Interviewer: The target is arginosuccinase from Fusarium: MAETTDSCCTDETSNGEHPHASLIDARIQTRASPLLVTHVNKVELDDELVSIDQYVLTDLAHAVMLTRTGIFDATTREVGTLGLQIENYLENQLGPSGRDIQRARSRSDQKATNWRLINRASLTEVIQALVALGPQMLATAERYAGALMPGYTHLQHSQPTTIDHYFNAHYWAVSRNMSRLLEAYDRLNLSPLGGAAYSGTSWPIDRTATAYYLGFDRPVYNARDAGFAALDMGAELAGVLAATPSGISRLASDLNYWSSSEVGLVRIHSSLRGTSSMMPQKRNPMVLERIRGLAGSAVGWSASQFGAMHTATSTDVDQSYIHNLLPGQCFETAGAISLLREVIATVEFDLPAMQKSSGQH

The starting minibinder is: MKINRYEKNMLSGIARMMKEMLVGDDEEAEEIIEEIENADDEDIDEFKERLKELAEDILEDIEDDEDAEVKKYILEMILHLLS

Predicted structure:
Amino acid sequence: MAETTDSCCTDETSNGEHPHASLIDARIQTRASPLLVTHVNKVELDDELVSIDQYVLTDLAHAVMLTRTGIFDATTREVGTLGLQIENYLENQLGPSGRDIQRARSRSDQKATNWRLINRASLTEVIQALVALGPQMLATAERYAGALMPGYTHLQHSQPTTIDHYFNAHYWAVSRNMSRLLEAYDRLNLSPLGGAAYSGTSWPIDRTATAYYLGFDRPVYNARDAGFAALDMGAELAGVLAATPSGISRLASDLNYWSSSEVGLVRIHSSLRGTSSMMPQKRNPMVLERIRGLAGSAVGWSASQFGAMHTATSTDVDQSYIHNLLPGQCFETAGAISLLREVIATVEFDLPAMQKSSGQH
Amino acid sequence: MKINRYEKNMLSGIARMMKEMLVGDDEEAEEIIEEIENADDEDIDEFKERLKELAEDILEDIEDDEDAEVKKYILEMILHLLS
Repeated sequence: MAETTDSCCTDETSNGEHPHASLIDARIQTRASPLLVTHVNKVELDDELVSIDQYVLTDLAHAVMLTRTGIFDATTREVGTLGLQIENYLENQLGPSGRDIQRARSRSDQKATNWRLINRASLTEVIQALVALGPQMLATAERYAGALMPGYTHLQHSQPTTIDHYFNAHYWAVSRNMSRLLEAYDRLNLSPLGGAAYSGTSWPIDRTATAYYLGFDRPVYNARDAGFAALDMGAELAGVLAATPSGISRLASDLNYWSSSEVGLVRIHSSLRGTSSMMPQKRNPMVLERIRGLAGSAVGWSASQFGAMHTATSTDVDQSYIHNLLPGQCFETAGAISLLREVIATVEFDLPAMQKSSGQH
Repeated sequence: MKINRYEKNMLSGIARMMKEMLVGDDEEAEEIIEEIENADDEDIDEFKERLKELAEDILEDIEDDEDAEVKKYILEMILHLLS
């Protein structure tokens, strides 16, 4: 809260008409607590620095639009601080209140736009990992085409199946997850820029131009919806994302079980087992346990985003805390997909053991 | 399935921003935009390189006028984003 408008506090209207002659004292007293700086401001800054390119891109798109539409006369520009040029325009139109409104609304618009750009990039990484996983599942299925394996129901032997049929079933689950992620991408790829901050005013902002400059398909049509859209989209993205680690965890669990010493149906490549075991037969497939651990975490991802969705519309920091979890969840998911791809590319099935197990109860 | 859609959207957007900064002849930028949008499985790195070359060409053609500083700033940041 404190904070951010010290230039407002240097107003020398010490003429006594201001109700609070202690404005200088208020500015002194608004110095942020060291705990606030450490645990809120620094955390937010660190998150922003990870995504600096997206913040720069949004500012560039806005600047290009303002120059093209003539809101900033290029012959009179004060080059050097793009944000200052935007603030000067709004202050000229609305007076000092325009600067305060622009900071609050521009930061909100910028955050909403950057959230979509960041998650668009993060979602793409997950999609690209799935694109690589699908063909690998088919390649592994083909390598073991027709090879018998036990059918398990409730971890008991049942009718036999084949290794390729097993992997083909997982391939279709990957395909559905891909389709869900692409549909979520479509909804994410709409621009909120200029929606909440500018669309209720008379100045000639071109929201369509900035949407296209940022590679969005179009602007979010309703200006109020632009301000709220991330609330339900975060919950959608988390749920759609979580289906992948949850689904691949089933394959990871089967491989882990089959590779156990007592079962012995599968051998996981030594490069993917623990790195410091002096007893090779005891080296656990830590990669499979990592994938399963992520799936356990994924159970809560959508629920957390619903938590952000039901909060009051005037809050910001609590919503950002929850919304900012998604890129890391995408990174971990893409990593888990890539690890699984390598596991199934190098896994060895003991075909005689599989055949013997499939023929006996 | 459009697995390169993110990159195509980003590069098309960057090309459209550069088109706005051209004076007179914008046919090269328009051609690049159209090729990006129509590409199915094109090499994204090739489009990045063509856009870098276009940005460098625009920088070389910038005259000593007051618009040059804003355009130079925008183009230098675009080159950063394309690196």

Every structure and outcome here is a computer prediction, with nothing measured in a lab.

The first trial makes the binder substitutions Y73→F, M77→N and H80→R. M77 rests on the target's V56 and L60, H80 grazes its D53, and Y73 has no steady contact. Would these disrupt binding?

Designer: No, predicted binding improves, so all three stay. N77 keeps only L60, while F73 and R80 make no steady contact. The binder's I74 gains target A63 and its M10 loses L57. These contacts don't explain the gain.

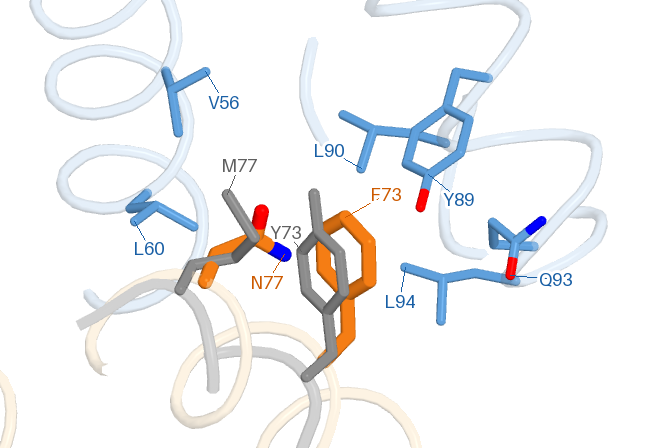
Y73→F and M77→N near target V56 and L60, with old side chains gray, new ones orange and target residues blue. Each close-up shows one of several predicted models, with close polar atoms joined by dashes; the text goes by what most predictions agree on, which may be fewer bonds.

Interviewer: Next come Y6→A, N9→D and A15→G. Y6 lies against target R120, A121 and T124; N9 hydrogen-bonds to Y185 and touches G215; A15 has no steady partner. Gain, loss or no change?

Designer: A predicted gain, and we keep them. A6 retains the packing and adds backbone hydrogen bonds to target T124 and Y185, while D9 adds a bond to N189. Binder residues 3 to 5 also gain hydrogen bonds. The small alanine may let the helix sit closer, though no substitution is isolated.

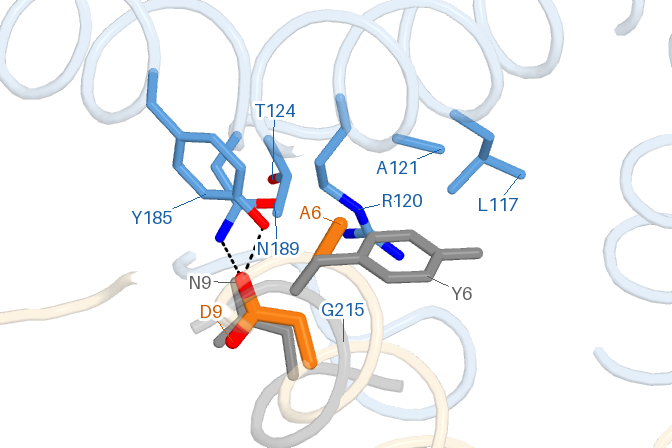
Y6→A and N9→D among target R120, T124, Y185 and N189.

Interviewer: Now A6→M, R16→E and E20→M. Besides A6's contacts, R16 leans on target Y212 and Y213, and E20 meets V64 and Y213 and forms a salt bridge with R68. Help, hindrance or neither?

Designer: A major hindrance in the prediction, with no reliable placement of the binder. Crowding at position 6 or the altered charges could be responsible.

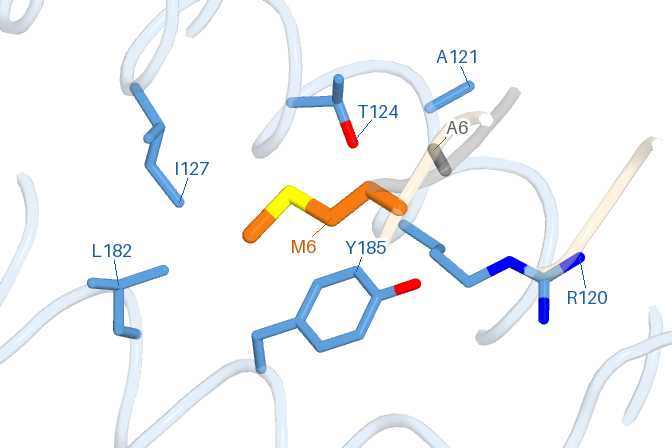
A6→M beside target R120, A121, T124 and Y185.

Interviewer: Take M17→E, E69→K and L81→E. M17 nestles among target L60, A61, V64 and Y213, E69 brushes R77, and L81 touches D53, V56 and L57. Does binding improve?

Designer: No, it's predicted to be far worse, and the model can't settle on a pose. Two greasy side chains become acids on a largely hydrophobic surface, where burying charge is probably costly.

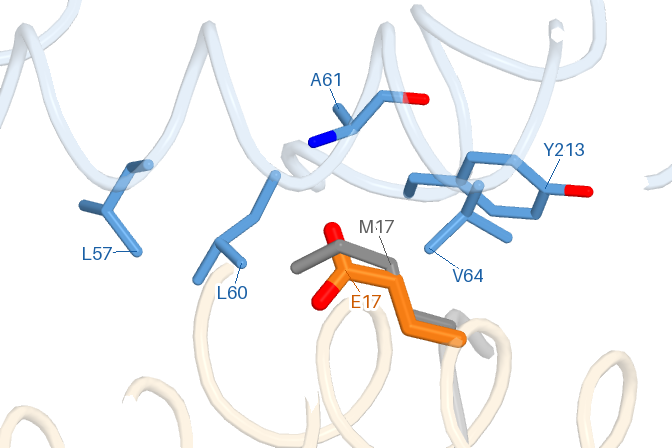
M17→E with target L60, A61, V64 and Y213.

Interviewer: Then M10→Q, D41→N and K71→P. M10 only skims target L57 and R120, and the others have no lasting contact. An upgrade over the best design so far?

Designer: Yes, a predicted upgrade, and it carries forward. Q10 packs against target L57, while N41 and P71 have no steady partners. The binder's M21 gains target V64, and its F73 gains I86. The helices may seat better, but the cause is unclear.

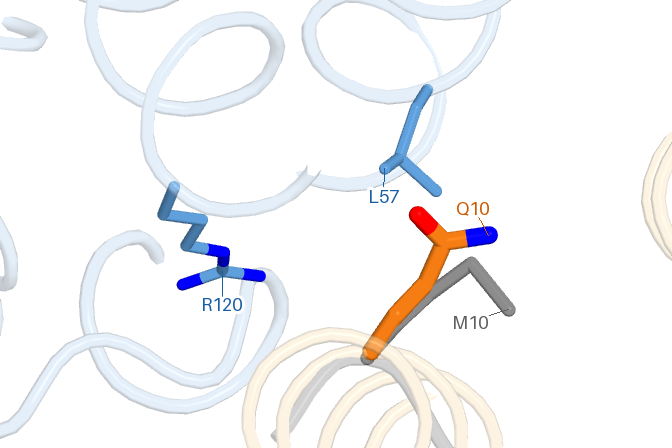
M10→Q near target L57 and R120.

Interviewer: Neither L22 nor E69 now touches the target steadily. What do L22→S and E69→F do to the strength of the complex?

Designer: They're predicted to strengthen it, and both stay. F69 lies against target R77, and binder V70 gains T67, though binder R16 loses a hydrogen bond to Y212. Aromatic rings pack well on arginine, a plausible reason, although S22, still without contacts, could contribute.

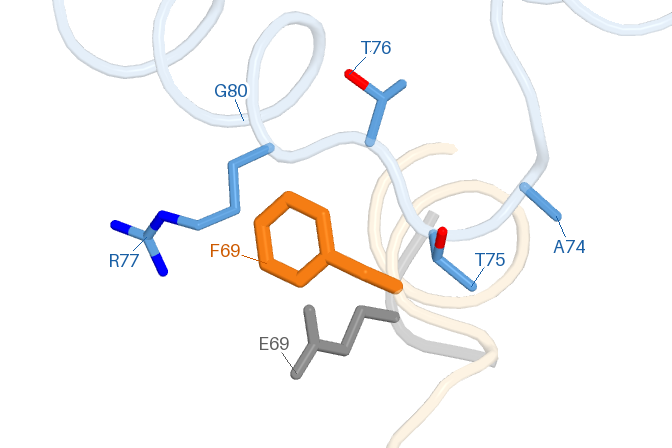
E69→F beside target T76 and R77.

Interviewer: Consider A6→S, E20→L and I74→V. A6 sits on the target's T124 patch, E20 on V64, R68 and Y213, and I74 on V64. Would these disrupt binding?

Designer: Yes, severely, by the prediction. S6 keeps alanine's contacts and adds a hydrogen bond, and V74 still touches target V64. But L20 loses target R68, and binder R16 loses Y213. I suspect that weakened patch.

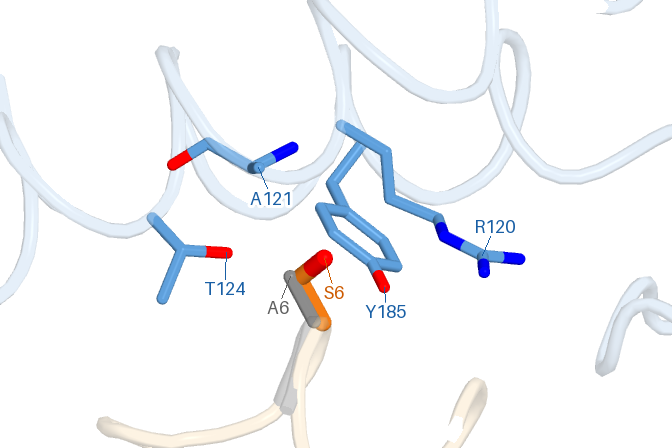
A6→S with target R120, A121, T124 and Y185.

Interviewer: Next, A6→Y and D9→P. A6's backbone bonds to target T124 and Y185, and D9 bonds to Y185 and N189. Gain, loss or no change?

Designer: A large predicted loss. Y6 loses the T124 bond, P9 loses both of aspartate's, and binder N4 lets go of target Q128. Tyrosine's bulk may push the helix away, and proline tends to distort helices.

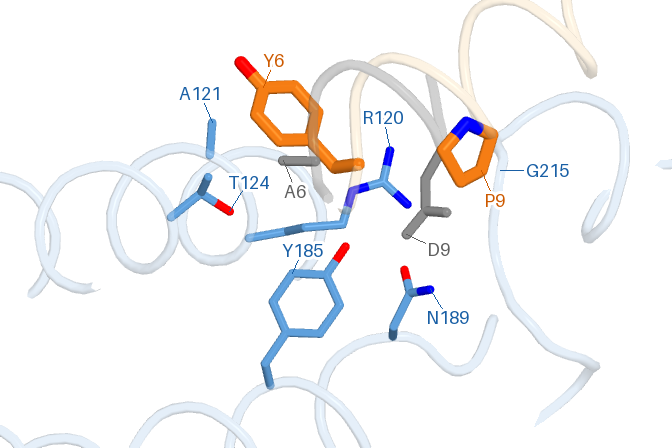
A6→Y and D9→P near target T124, Y185 and N189.

Interviewer: Your verdict on A6→V, M17→A and E20→R? A6 lies against target T124, M17 fills the L60 and V64 patch, and E20 touches R68.

Designer: A severe predicted hindrance, leaving no trustworthy pose. Alanine probably underfills methionine's place, arginine would face the target's positive R68, and valine may crowd position 6.

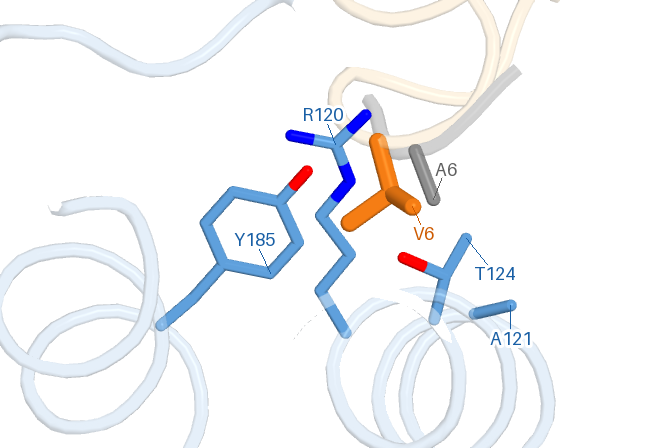
A6→V, laid onto the earlier design's pose, with target A121, T124 and Y185.

Interviewer: Now D9→T, Q10→D and M17→I. D9 bonds to target Y185 and N189, Q10 rests on L57, and M17 spans L60 to Y213. Does binding improve?

Designer: No, the modelled binding is much worse. T9 loses both hydrogen bonds, D10 hardly reaches target L57, and I17 misses Y213. Binder residues 3 to 5 shed contacts too. The replacements seem to lack the reach or bonding groups needed.

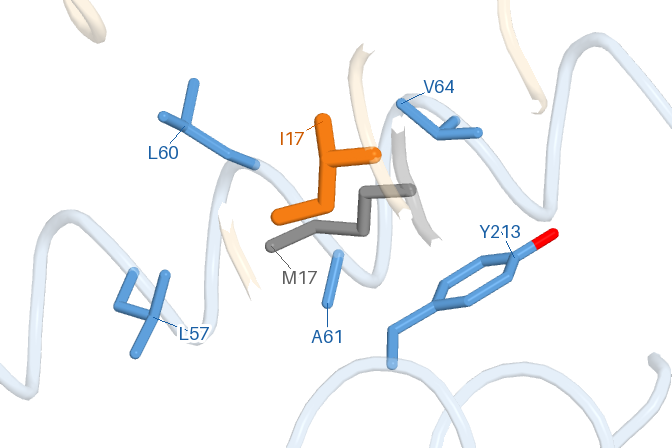
M17→I among target L60, A61, V64 and Y213.

Interviewer: Then I3→H, G13→W and I74→M. I3 touches target Q128 and V131, G13 skims Y212 through G215, and I74 touches V64. Is that an upgrade?

Designer: No, a steep predicted downgrade. W13 and M74 touch more of the target, but the binder shifts, H3 has no steady partner, and binder R5 loses its salt bridge to target D186. The added bulk may pry that end loose.

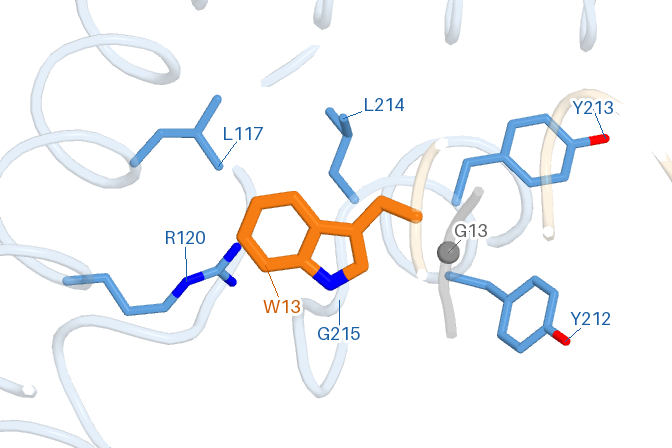
G13→W near target L117, R120, L214 and G215.

Interviewer: A6 sits close against target T124, G13 grazes the stretch around L214, and L81 meets D53, V56 and L57. What do A6→R, G13→R and L81→F do to the complex?

Designer: They weaken it greatly in the prediction, and no dependable pose emerges. All three add bulk, and two put positive charge near target R120, so crowding and repulsion are both plausible.

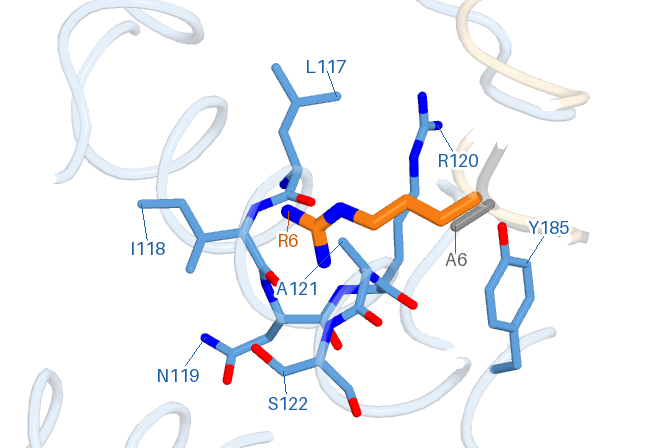
A6→R, laid onto the earlier design's pose, near target R120, A121 and Y185.

Interviewer: Take A6→V, D9→K and E20→D. A6 and D9 both bond to target Y185, and E20 touches V64, R68 and Y213. Would these disrupt binding?

Designer: Yes, the predicted disruption is large. K9 and D20 form salt bridges with target D217 and R68. However, V6 and K9 lose the hydrogen bonds at their positions, and D20 loses V64. The charge pairs apparently can't replace that close fit.

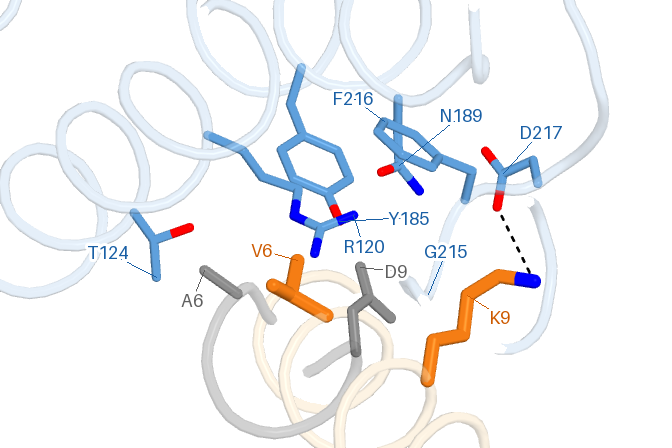
D9→K and A6→V near target T124, Y185, N189 and D217.

Interviewer: Next, E7→R and V70→I. E7 brushes target T124 and Q128. V70 packs against T67, A74 and V79, with a backbone hydrogen bond to A74. Gain, loss or no change?

Designer: A predicted loss, though a more moderate one. R7 has no steady contact, and I70 loses target T67 and the backbone bond. One extra carbon may be too much there, though the charge reversal could matter too.

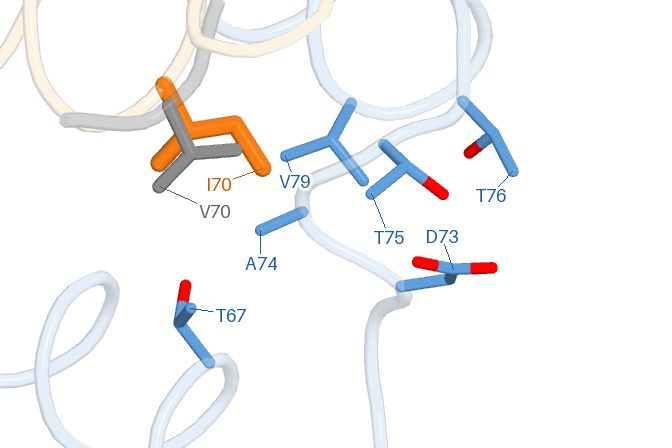
V70→I with target T67, A74 and V79.

Interviewer: Now R5→Y, F69→Y and V70→W. R5 rests on target Y185 and pairs with D186, F69 lies on R77, and V70 tucks against A74. Help, hindrance or neither?

Designer: A big predicted hindrance. All three rings find new partners, but the binder moves, losing the salt bridge to target D186 and the backbone bond to A74. The larger ring at 70 probably can't fit valine's niche.

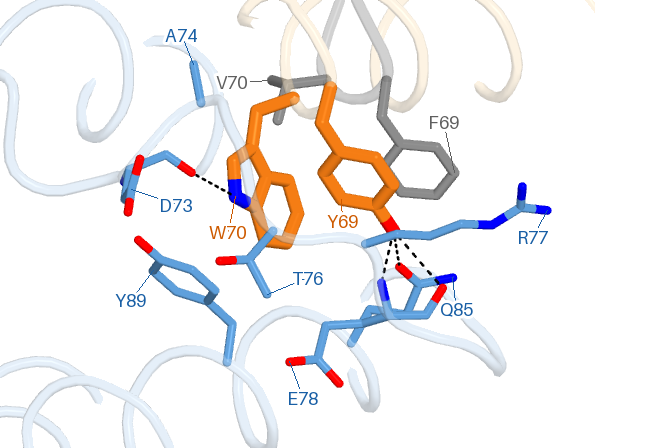
V70→W and F69→Y near target A74, R77, Q85 and Y89.

Interviewer: Then A6→F and E20→I. A6's backbone bonds to target T124 and Y185, while E20 meets V64, R68 and Y213. Does binding improve?

Designer: No, it's predicted to be far worse. Both keep their packing partners, but F6 loses the backbone bonds, and binder D9 ends up near the like-charged target D217. Again, bulk at 6 may hold the helix off.

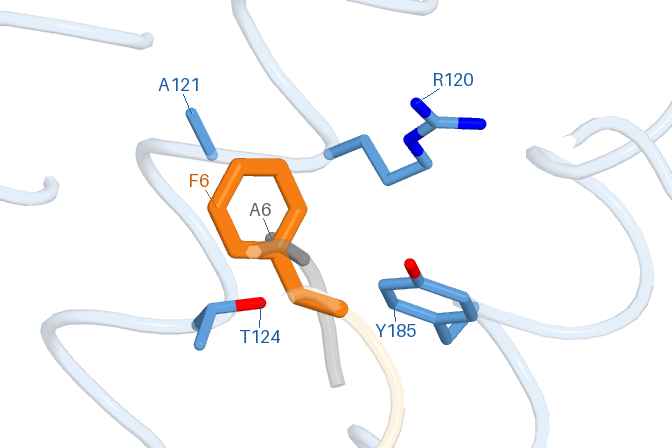
A6→F against target R120, A121, T124 and Y185.

Interviewer: Which design is best overall?

Designer: The one from trial 6, which keeps the substitutions from trials 1, 2, 5 and 6. It's predicted to bind far better than the start, with a confidently modelled interface: MKINRAEKDQLSGIGRMMKEMSVGDDEEAEEIIEEIENADNEDIDEFKERLKELAEDILEDIEDDEDAFVPKFILENILRLLS

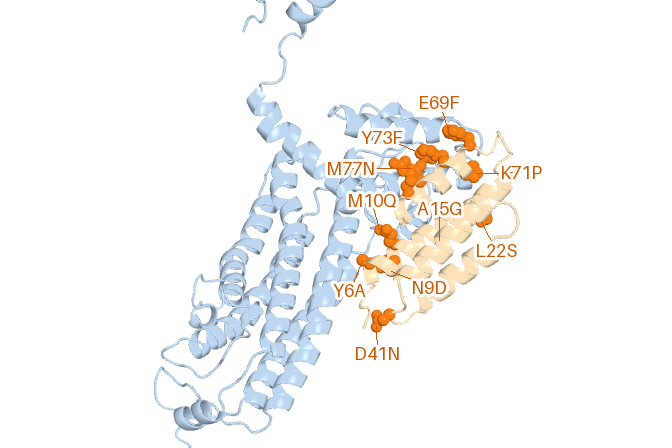
The final complex, with the target pale blue, the binder pale orange and side chains that differ from the start as orange spheres.

Interviewer: What does this target want from a binder?

Designer: The predictions favor a close fit for the binder's first helix: small alanine at 6, aspartate at 9 bonding to target Y185 and N189, arginine at 5 pairing with D186, and room left at 13. Just before it, binder I3 and N4 hold target Q128.

They also favor hydrophobic M17 and L81 on the target's L57 to V64 stretch, glutamate at 20 beside R68, compact valine at 70 against A74, and phenylalanine at 69 on R77.

They disfavor bulk at binder positions 6, 13 and 70, proline at 9, and acids at 17 and 81, and extra contacts don't rescue a shifted pose. Since every trial combines substitutions, these individual preferences remain inferences.